Client: The target is the F0F1-type ATP synthase epsilon subunit from Candidatus Carsonella: MNVFIISEYNEVFYSDINLVRLFFNKNSFSVMNNHVPTIGRISVISFKKKDKIYLYCLKNAHFIQKKNFLNIICDNYELL

The starting antibody Fv, numbered sequentially along each chain, is: VH: EVQLLESGGGLVQPGGSLRLSCAASGFTVNDYDMNWVRQAPGKGLEWVSSIIRKVGITYYADSLKGRFTISRDNSKNTLYLQMNSLRAEDTAVYYCARRLQLPIDIWGQGTLVTVSS VL: QSVLTQPPSASGTPGQRVTISCTGTSSDDLDPDDVSWYQQLPGTAPKLLIYGASKRASGVPNRFSGSKSGTSASLAISGLRSEDFADYYCGTDDFFRNTFVFGGGTRLEIK

Here is the predicted structure of the unmutated complex.
């Protein structure tokens, strides 16, 4: 799965991601490759690549998941 | 020097409640994923709960089913575990633990909780 | 929850090399690159020995080493000493289930 996080001024991309955890408020949701196409709101994203866990805090963010792409559009993002 | 110091363990009756504390020194608890791990007498290690750095998202072992609540007070640099509806199977040494990315890198000395009539 | 399988015991004589295995039930249960190893001396808290399958924590002697193969990880202790009498646990993040998982532990005895 490919993870793309986009704000007005910045973007970041990660390839070869197997599982992504998505959080909005206290609710969580997991996305894998070829998940049914989904759109939603999001405030925190977490995923693992190699031996590192990535944790992003997102402001006013929405995700669009389709096939092997997870695209996140936000005002700002911060790697924690 | 990095240290974790647990307190608040003791003897409690089944159905009772107890709050464990873990005072951290040498680092800021809000910058790390903080954990509770328990070990029943003569048994192995069992992960109990985590609170995630900065955002404060919490996770719990399925076996606890809402009986325990992890929290932190950043102003006191202290981690807590609120334990309610205690059962005999909750008898264990409870360790406060710091997680650095994937491994648990720092452990406290543990505090004993005994649940018995 | 993931299950990490360790032999319940291991033994050796001073100066010998011993290995302790940690095996997941499937590749989804154990990523060998994420395995950590912990030593618990009698009556003490655990301490980190190995992380990232093969990296030694600060202050850990070279005679402790970690390795990986497939869905298994191994802890090796060379030049075995009486002070190595302890329980040894493997551990990993179970990212899919939002949990952390320990193996059942291996008691290493020095004969």
């Amino acid at each position: 799965m490919n993870v793309f996080i986009i704000s007005e001024y910045n973007e970041v991309f990660y390839s070869d991601i197997n599982l992504v955890r998505l959080f909005f408020n206290k609710n969580s949701f997991s996305v894998m490759n070829n998940h049914v196409p989904t759109i939603g709101r999001i405030s925190v994203i977490s995923f693992k690549k190699k031996d590192k866990i990535y944790l992003y805090c997102l402001k006013n963010a929405h995700f669009i998941q389709k096939k092997n792409f997870l695209n996140i559009i936000c005002d700002n993002y911060e790697l924690l | 020097e990095v240290q974790l110091l647990e307190s608040g363990g003791g003897l409690v009756q089944p159905g009772g409640s107890l709050r464990l504390s873990c005072a951290a020194s040498g680092f800021t608890v809000n910058d790390y994923d903080m954990n509770w791990v328990r070990q029943a007498p003569g048994k192995g290690l069992e992960w109990v709960s985590s609170i995630i750095r900065k955002v404060g998202i919490t996770y719990y072992a399925d076996s606890l089913k809402g009986r325990f609540t992890i929290s932190r007070d950043n102003s006191k640099n202290t981690l807590y575990l609120q334990m309610n509806s205690l059962r005999a199977e909750d008898t264990a040494v409870y360790y406060c633990a710091r997680r650095l990315q994937l491994p648990i890198d720092i452990w406290g000395q543990g505090t004993l909780v005994t649940v018995s009539s | 929850q993931s299950v990490l399988t360790q032999p319940p015991s291991a033994s050796g004589t001073p100066g010998q090399r011993v290995t302790i295995s940690c095996t997941g039930t499937s590749s989804d249960d154990l990523d060998p690159d994420d395995v950590s190893w912990y030593q618990q001396l009698p009556g003490t808290a655990p301490k980190l020995l190995i992380y990232g399958a093969s990296k030694r924590a600060s202050g850990v002697p070279n005679r402790f080493s970690g390795s990986k193969s497939g869905t298994s990880a191994s802890l090796a202790i060379s030049g075995l000493r009486s002070e190595d009498f302890a329980d040894y646990y493997c551990g990993t993040d179970d990212f899919f289930r939002n949990t952390f998982v320990f193996g059942g532990g291996t008691r290493l005895e020095i004969k």

Consultant: All structures and effects here come from comparing computed models of the complex, not from measurement.

Client: How would you categorise VL F96A: affinity-enhancing, reducing or neutral?

Consultant: Predicted affinity-enhancing, so it becomes the parent. In CDR-L3, phenylalanine rests against target L19, whereas alanine only grazes L19 and R21. VH Y59 also loses its hydrogen bond to target R21, so the contacts don't explain the gain.

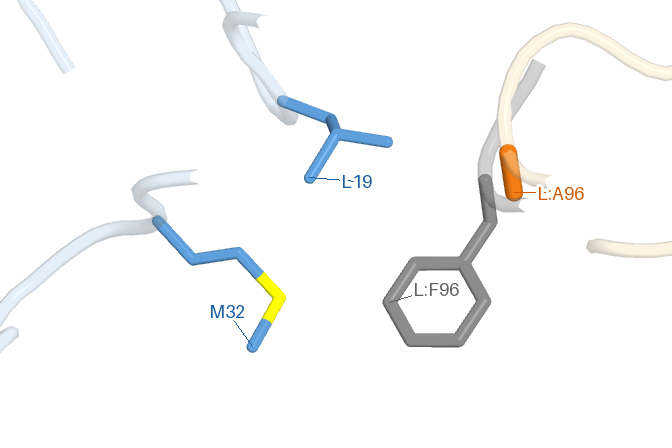
VL F96A near target L19 and M32, with the old side chain gray, the new one orange and target residues blue. Dashes in these pictures mark polar contacts in a single prediction; the discussion ignores those that don't recur across predictions.

Client: Does VH L102F + VL D93L make a better or worse binder?

Consultant: A better one, as modelled, and the new parent. In CDR-H3, phenylalanine keeps leucine's contacts with target D51 and I53 and adds K48 and K52, whose long side chains can flank a ring. VL 93 skims target I53 either way, though shedding charge there may help. Neither mutation can take sole credit.

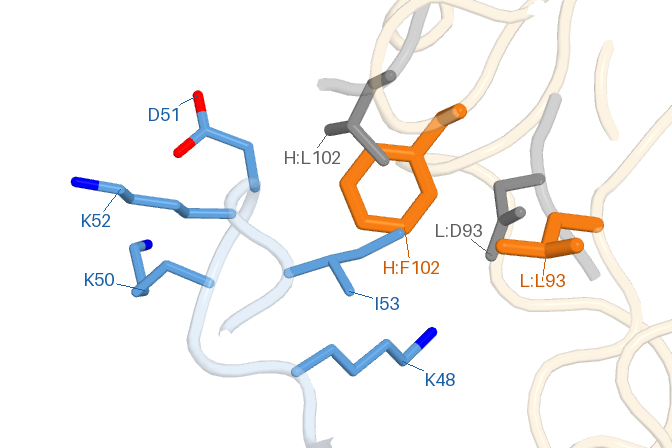
VH L102F + VL D93L with target K48, D51, K52 and I53.

Client: VL S54T + VL N98D: keep or toss?

Consultant: Either; predicted binding is about the same, and the parent stays. VL 54, in CDR-L2, makes no lasting contact. In CDR-L3, D98 adds a salt bridge to target R21, perhaps offset by the loss of VL A96's backbone hydrogen bond to target S30.

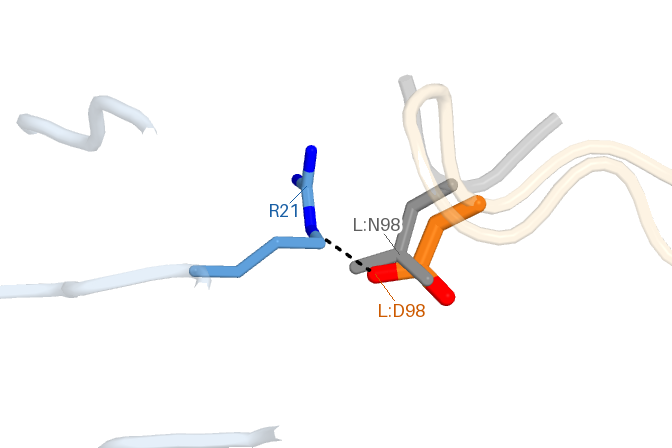
VL N98D beside target R21.

Client: Does VL F95L weaken or strengthen binding?

Consultant: It weakens predicted binding. This CDR-L3 ring spans target L19, R21, S46, F47, K48 and I53, while the smaller leucine reaches only F47 and K48. The VH Y59 hydrogen bond to target R21, which the parent had regained, also goes.

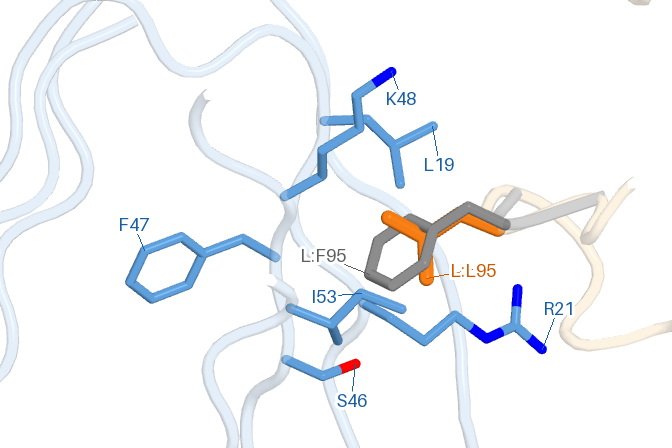
VL F95L with target L19, R21, S46, F47, K48 and I53.

Client: Which category fits VH V55A + VH F102S?

Consultant: Strongly affinity-reducing, by prediction. In CDR-H2, valine sits against target V44, which alanine hardly reaches. Serine gives up the ring's hold on target K48, D51, K52 and I53. Both remove nonpolar bulk, a likely cause, though their shares are unknown.

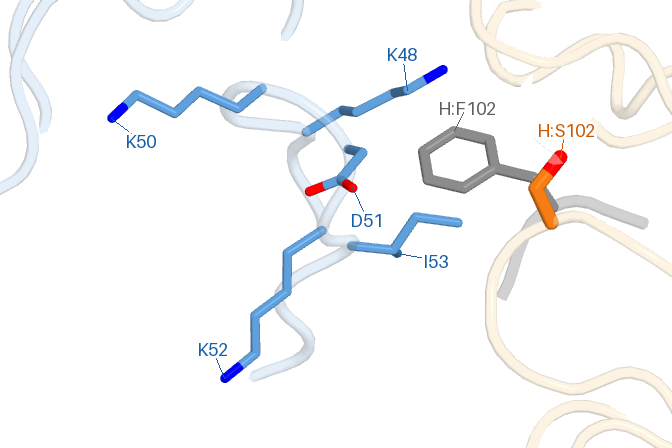
VH F102S with target K48, D51, K52 and I53.

Client: Is the binder better or worse with VL K55R + VL F95L?

Consultant: Predicted to be far worse. Arginine keeps the charge in CDR-L2 but loses lysine's salt bridge to target D51, and leucine retains only target K48. The drop exceeds that of F95L alone, suggesting that K55R adds a cost.

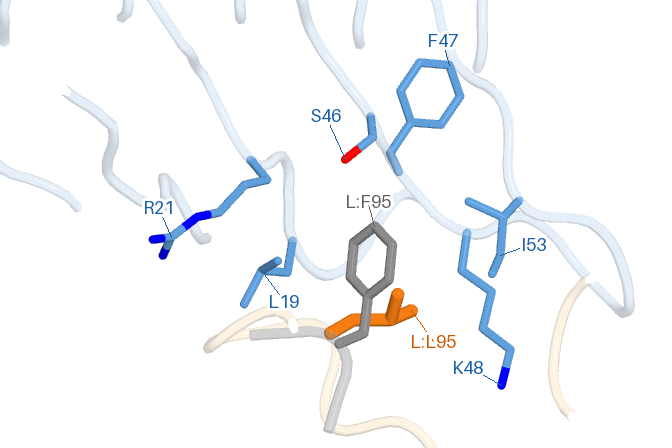
VL F95L amid target L19, R21, K48 and I53.

Client: Keep or toss VH Q101R + VL F95V?

Consultant: Toss; expected binding worsens greatly. In the parent, CDR-H3's Q101 lies against target I53 and hydrogen-bonds to its backbone, while VL F95 also touches I53. Disturbing both may be costly, but this design can't be placed reliably, so its contacts are unknown.

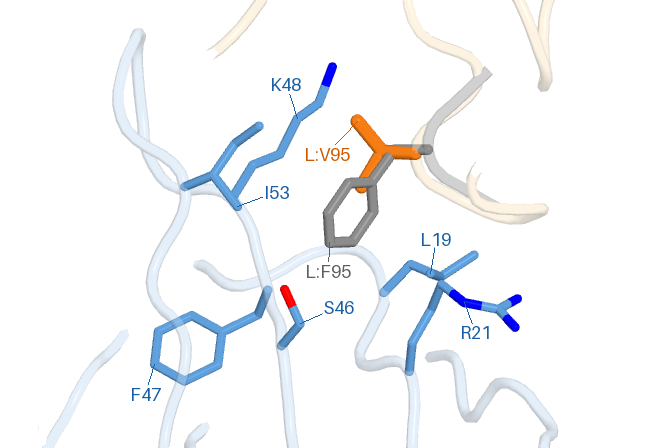
VL F95V laid onto the parent's pose, with target L19, R21, K48 and I53.

Client: Does VH I57V + VH Y59F strengthen or weaken binding?

Consultant: It weakens it in the model. In CDR-H2, isoleucine spans target F23 and V44, but the shorter valine reaches only F23. Phenylalanine lacks tyrosine's hydroxyl and trades the hydrogen bond to target R21 for contact with F23. Either loss could matter.

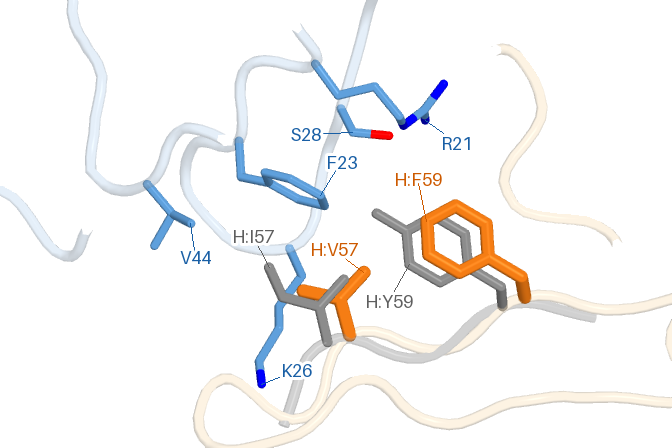
VH I57V + VH Y59F with target R21, F23 and V44.

Client: How would you categorise VH F102L + VL A96F?

Consultant: Predicted affinity-reducing. Both restore starting residues. Leucine lets go of target K48 and K52. VL F96 meets target L19 and M32, and its backbone bonds to R21 instead of S30. VH I57 also slips off target V44, so the cost may extend beyond the mutated sites.

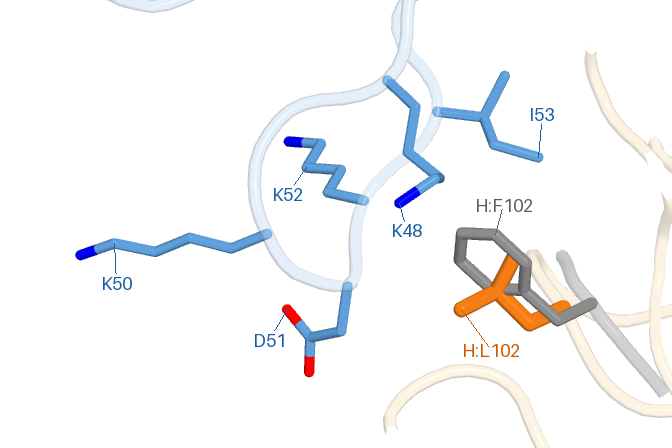
VH F102L with target K48, D51, K52 and I53.

Client: Would VH V55K + VH I57F give a better or worse binder?

Consultant: A much worse one, as computed. Both keep their contacts around target F23 and V44, and lysine adds C57 and L80. Elsewhere, VH Y59's bond to target R21 and VL F95's contact with target I53 disappear. Charge and extra bulk may fit this nonpolar patch poorly.

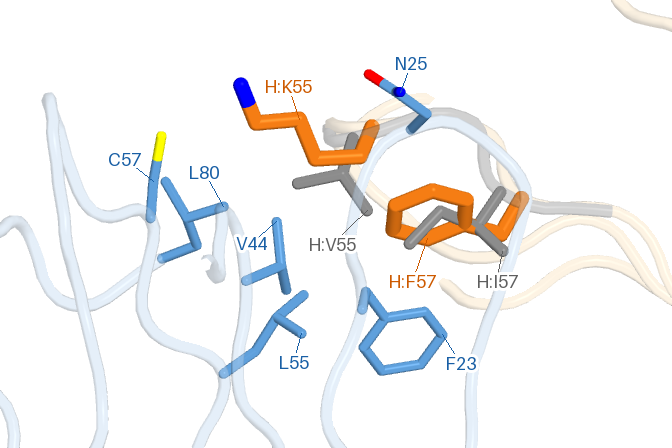
VH V55K + VH I57F with target F23, V44, C57 and L80.

Client: VL N98D alone: keep or toss?

Consultant: Either; modelled binding is essentially unaffected, so the parent stands. Aspartate again turns asparagine's contact with target R21 into a charge pair, and VL A96 again loses its bond to target S30.

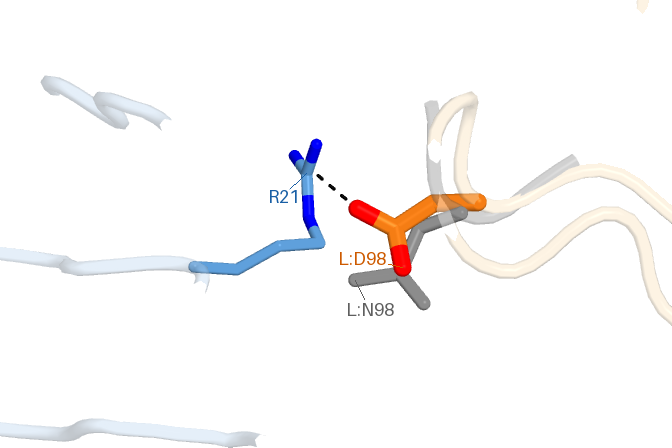
VL N98D next to target R21.

Client: Does VL F95L + VL N98D weaken or strengthen binding?

Consultant: It strengthens predicted binding, and this design becomes the parent. Leucine covers less than the ring did, just target K48 and I53, while aspartate pairs with target R21, this time without costing VL A96 its bond to target S30. Separately, F95L is unfavorable and N98D neutral, so the gain needs both. Perhaps the smaller residue lets the loop settle around the salt bridge.

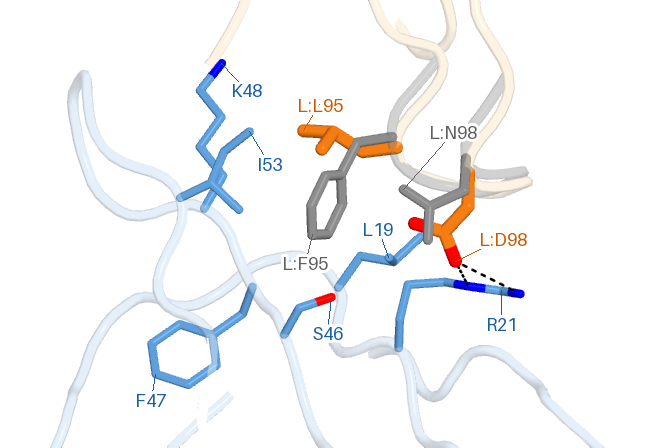
VL F95L + VL N98D with target R21, K48 and I53.

Client: Which category fits VH I57V + VL D98E?

Consultant: Sharply affinity-reducing in the prediction. Valine again loses target V44. Glutamate still touches target R21 but forms no salt bridge, suggesting that length matters as well as charge. VL L95 also parts from target I53.

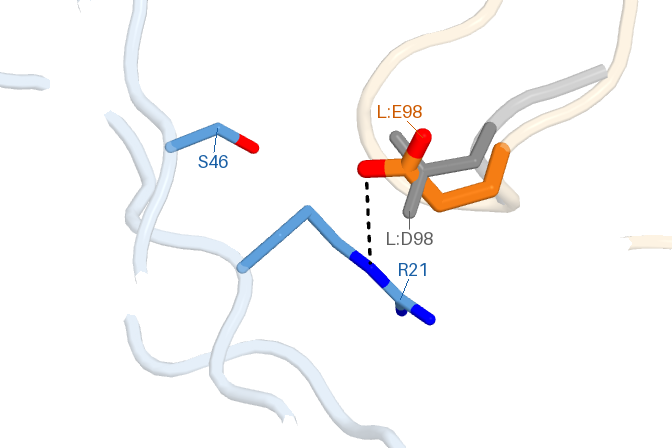
VL D98E with target R21 and S46.

Client: Better or worse with VL L30G + VL S54T?

Consultant: Neither; predicted binding stays comparable, and the parent is retained. These CDR-L1 and CDR-L2 positions have no consistent contact with the target before or after.

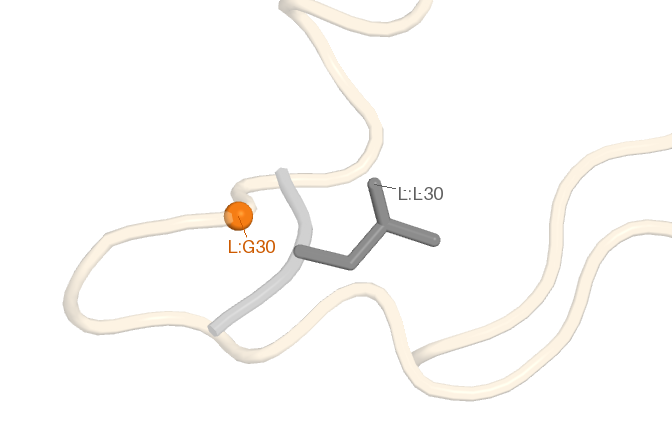
VL L30G, with no target residue near enough to draw.

Client: VH R99N + VL D98K: keep or toss?

Consultant: Toss; computed binding falls steeply. In the parent, CDR-H3's R99 only brushes target I53, and VL D98 pairs with target R21. Lysine could repel that arginine, but the modelled placement is too uncertain to tell, and R99N may contribute.

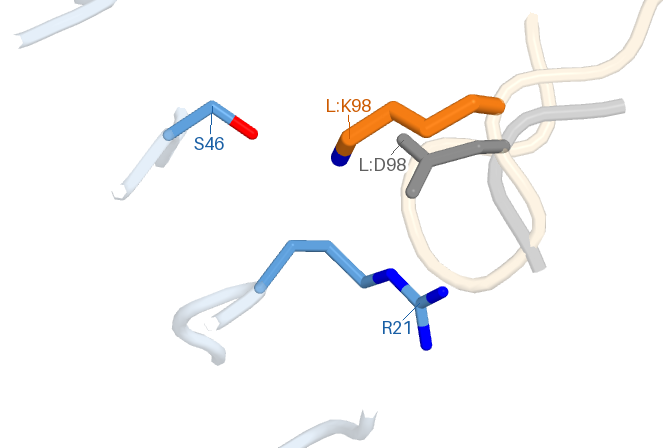
VL D98K laid onto the parent's pose, with target R21 and S46.

Client: Does VH I57T + VL A96P weaken or strengthen binding?

Consultant: It is expected to weaken it greatly. The smaller, polar threonine keeps target F23 but loses V44. Proline touches target L19 but forfeits alanine's backbone hydrogen bonds to R21 and S30, plausibly because it lacks an amide hydrogen and constrains the loop.

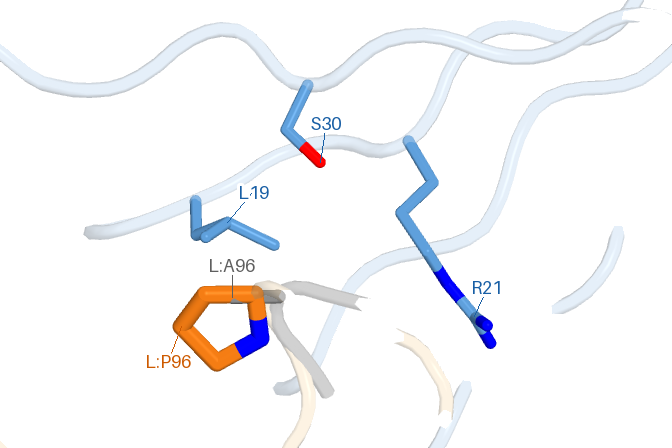
VL A96P with target L19, R21 and S30.

Client: Which design comes out best overall?

Consultant: The one carrying VH L102F + VL D93L + VL F95L + VL F96A + VL N98D. It is predicted to bind far better than the start, with a confidently modelled interface: VH: EVQLLESGGGLVQPGGSLRLSCAASGFTVNDYDMNWVRQAPGKGLEWVSSIIRKVGITYYADSLKGRFTISRDNSKNTLYLQMNSLRAEDTAVYYCARRLQFPIDIWGQGTLVTVSS VL: QSVLTQPPSASGTPGQRVTISCTGTSSDDLDPDDVSWYQQLPGTAPKLLIYGASKRASGVPNRFSGSKSGTSASLAISGLRSEDFADYYCGTLDLARDTFVFGGGTRLEIK

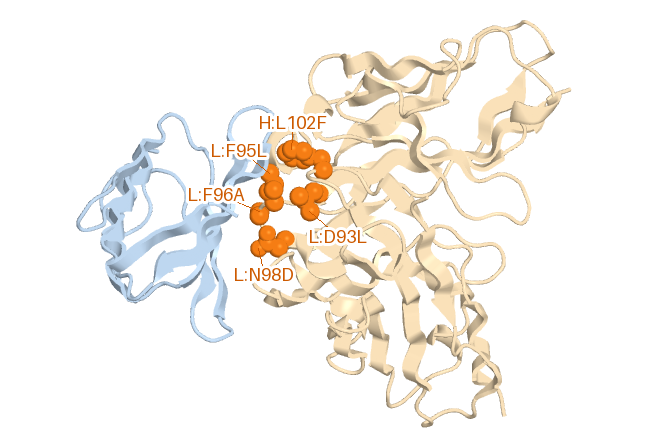
The whole final complex, with the target pale blue, the binder pale orange and the mutated side chains as orange spheres.

Client: So what does this target want from a binder?

Consultant: Around target K48 to I53, the predictions favor an aromatic ring at VH 102 and glutamine at VH 101 bonding to the I53 backbone, with VL L93 nearby and VL D31 and D34 pairing with target K48. At target F23 and V44, they favor the branched, nonpolar VH V55 and I57, while VH R53 and K54 hold target L80. Near target R21, they favor a small VL 96 whose backbone can hydrogen-bond, and aspartate at VL 98 together with leucine at VL 95.

They disfavor shrinking VL 95 without that aspartate. Designs also fare worse when they shrink VH 102, resize or add polarity to VH 55 or 57, or place arginine at VH 101 or VL 55, phenylalanine or proline at VL 96, or glutamate or lysine at VL 98. Most of those warnings come from paired mutations, so individual blame remains uncertain.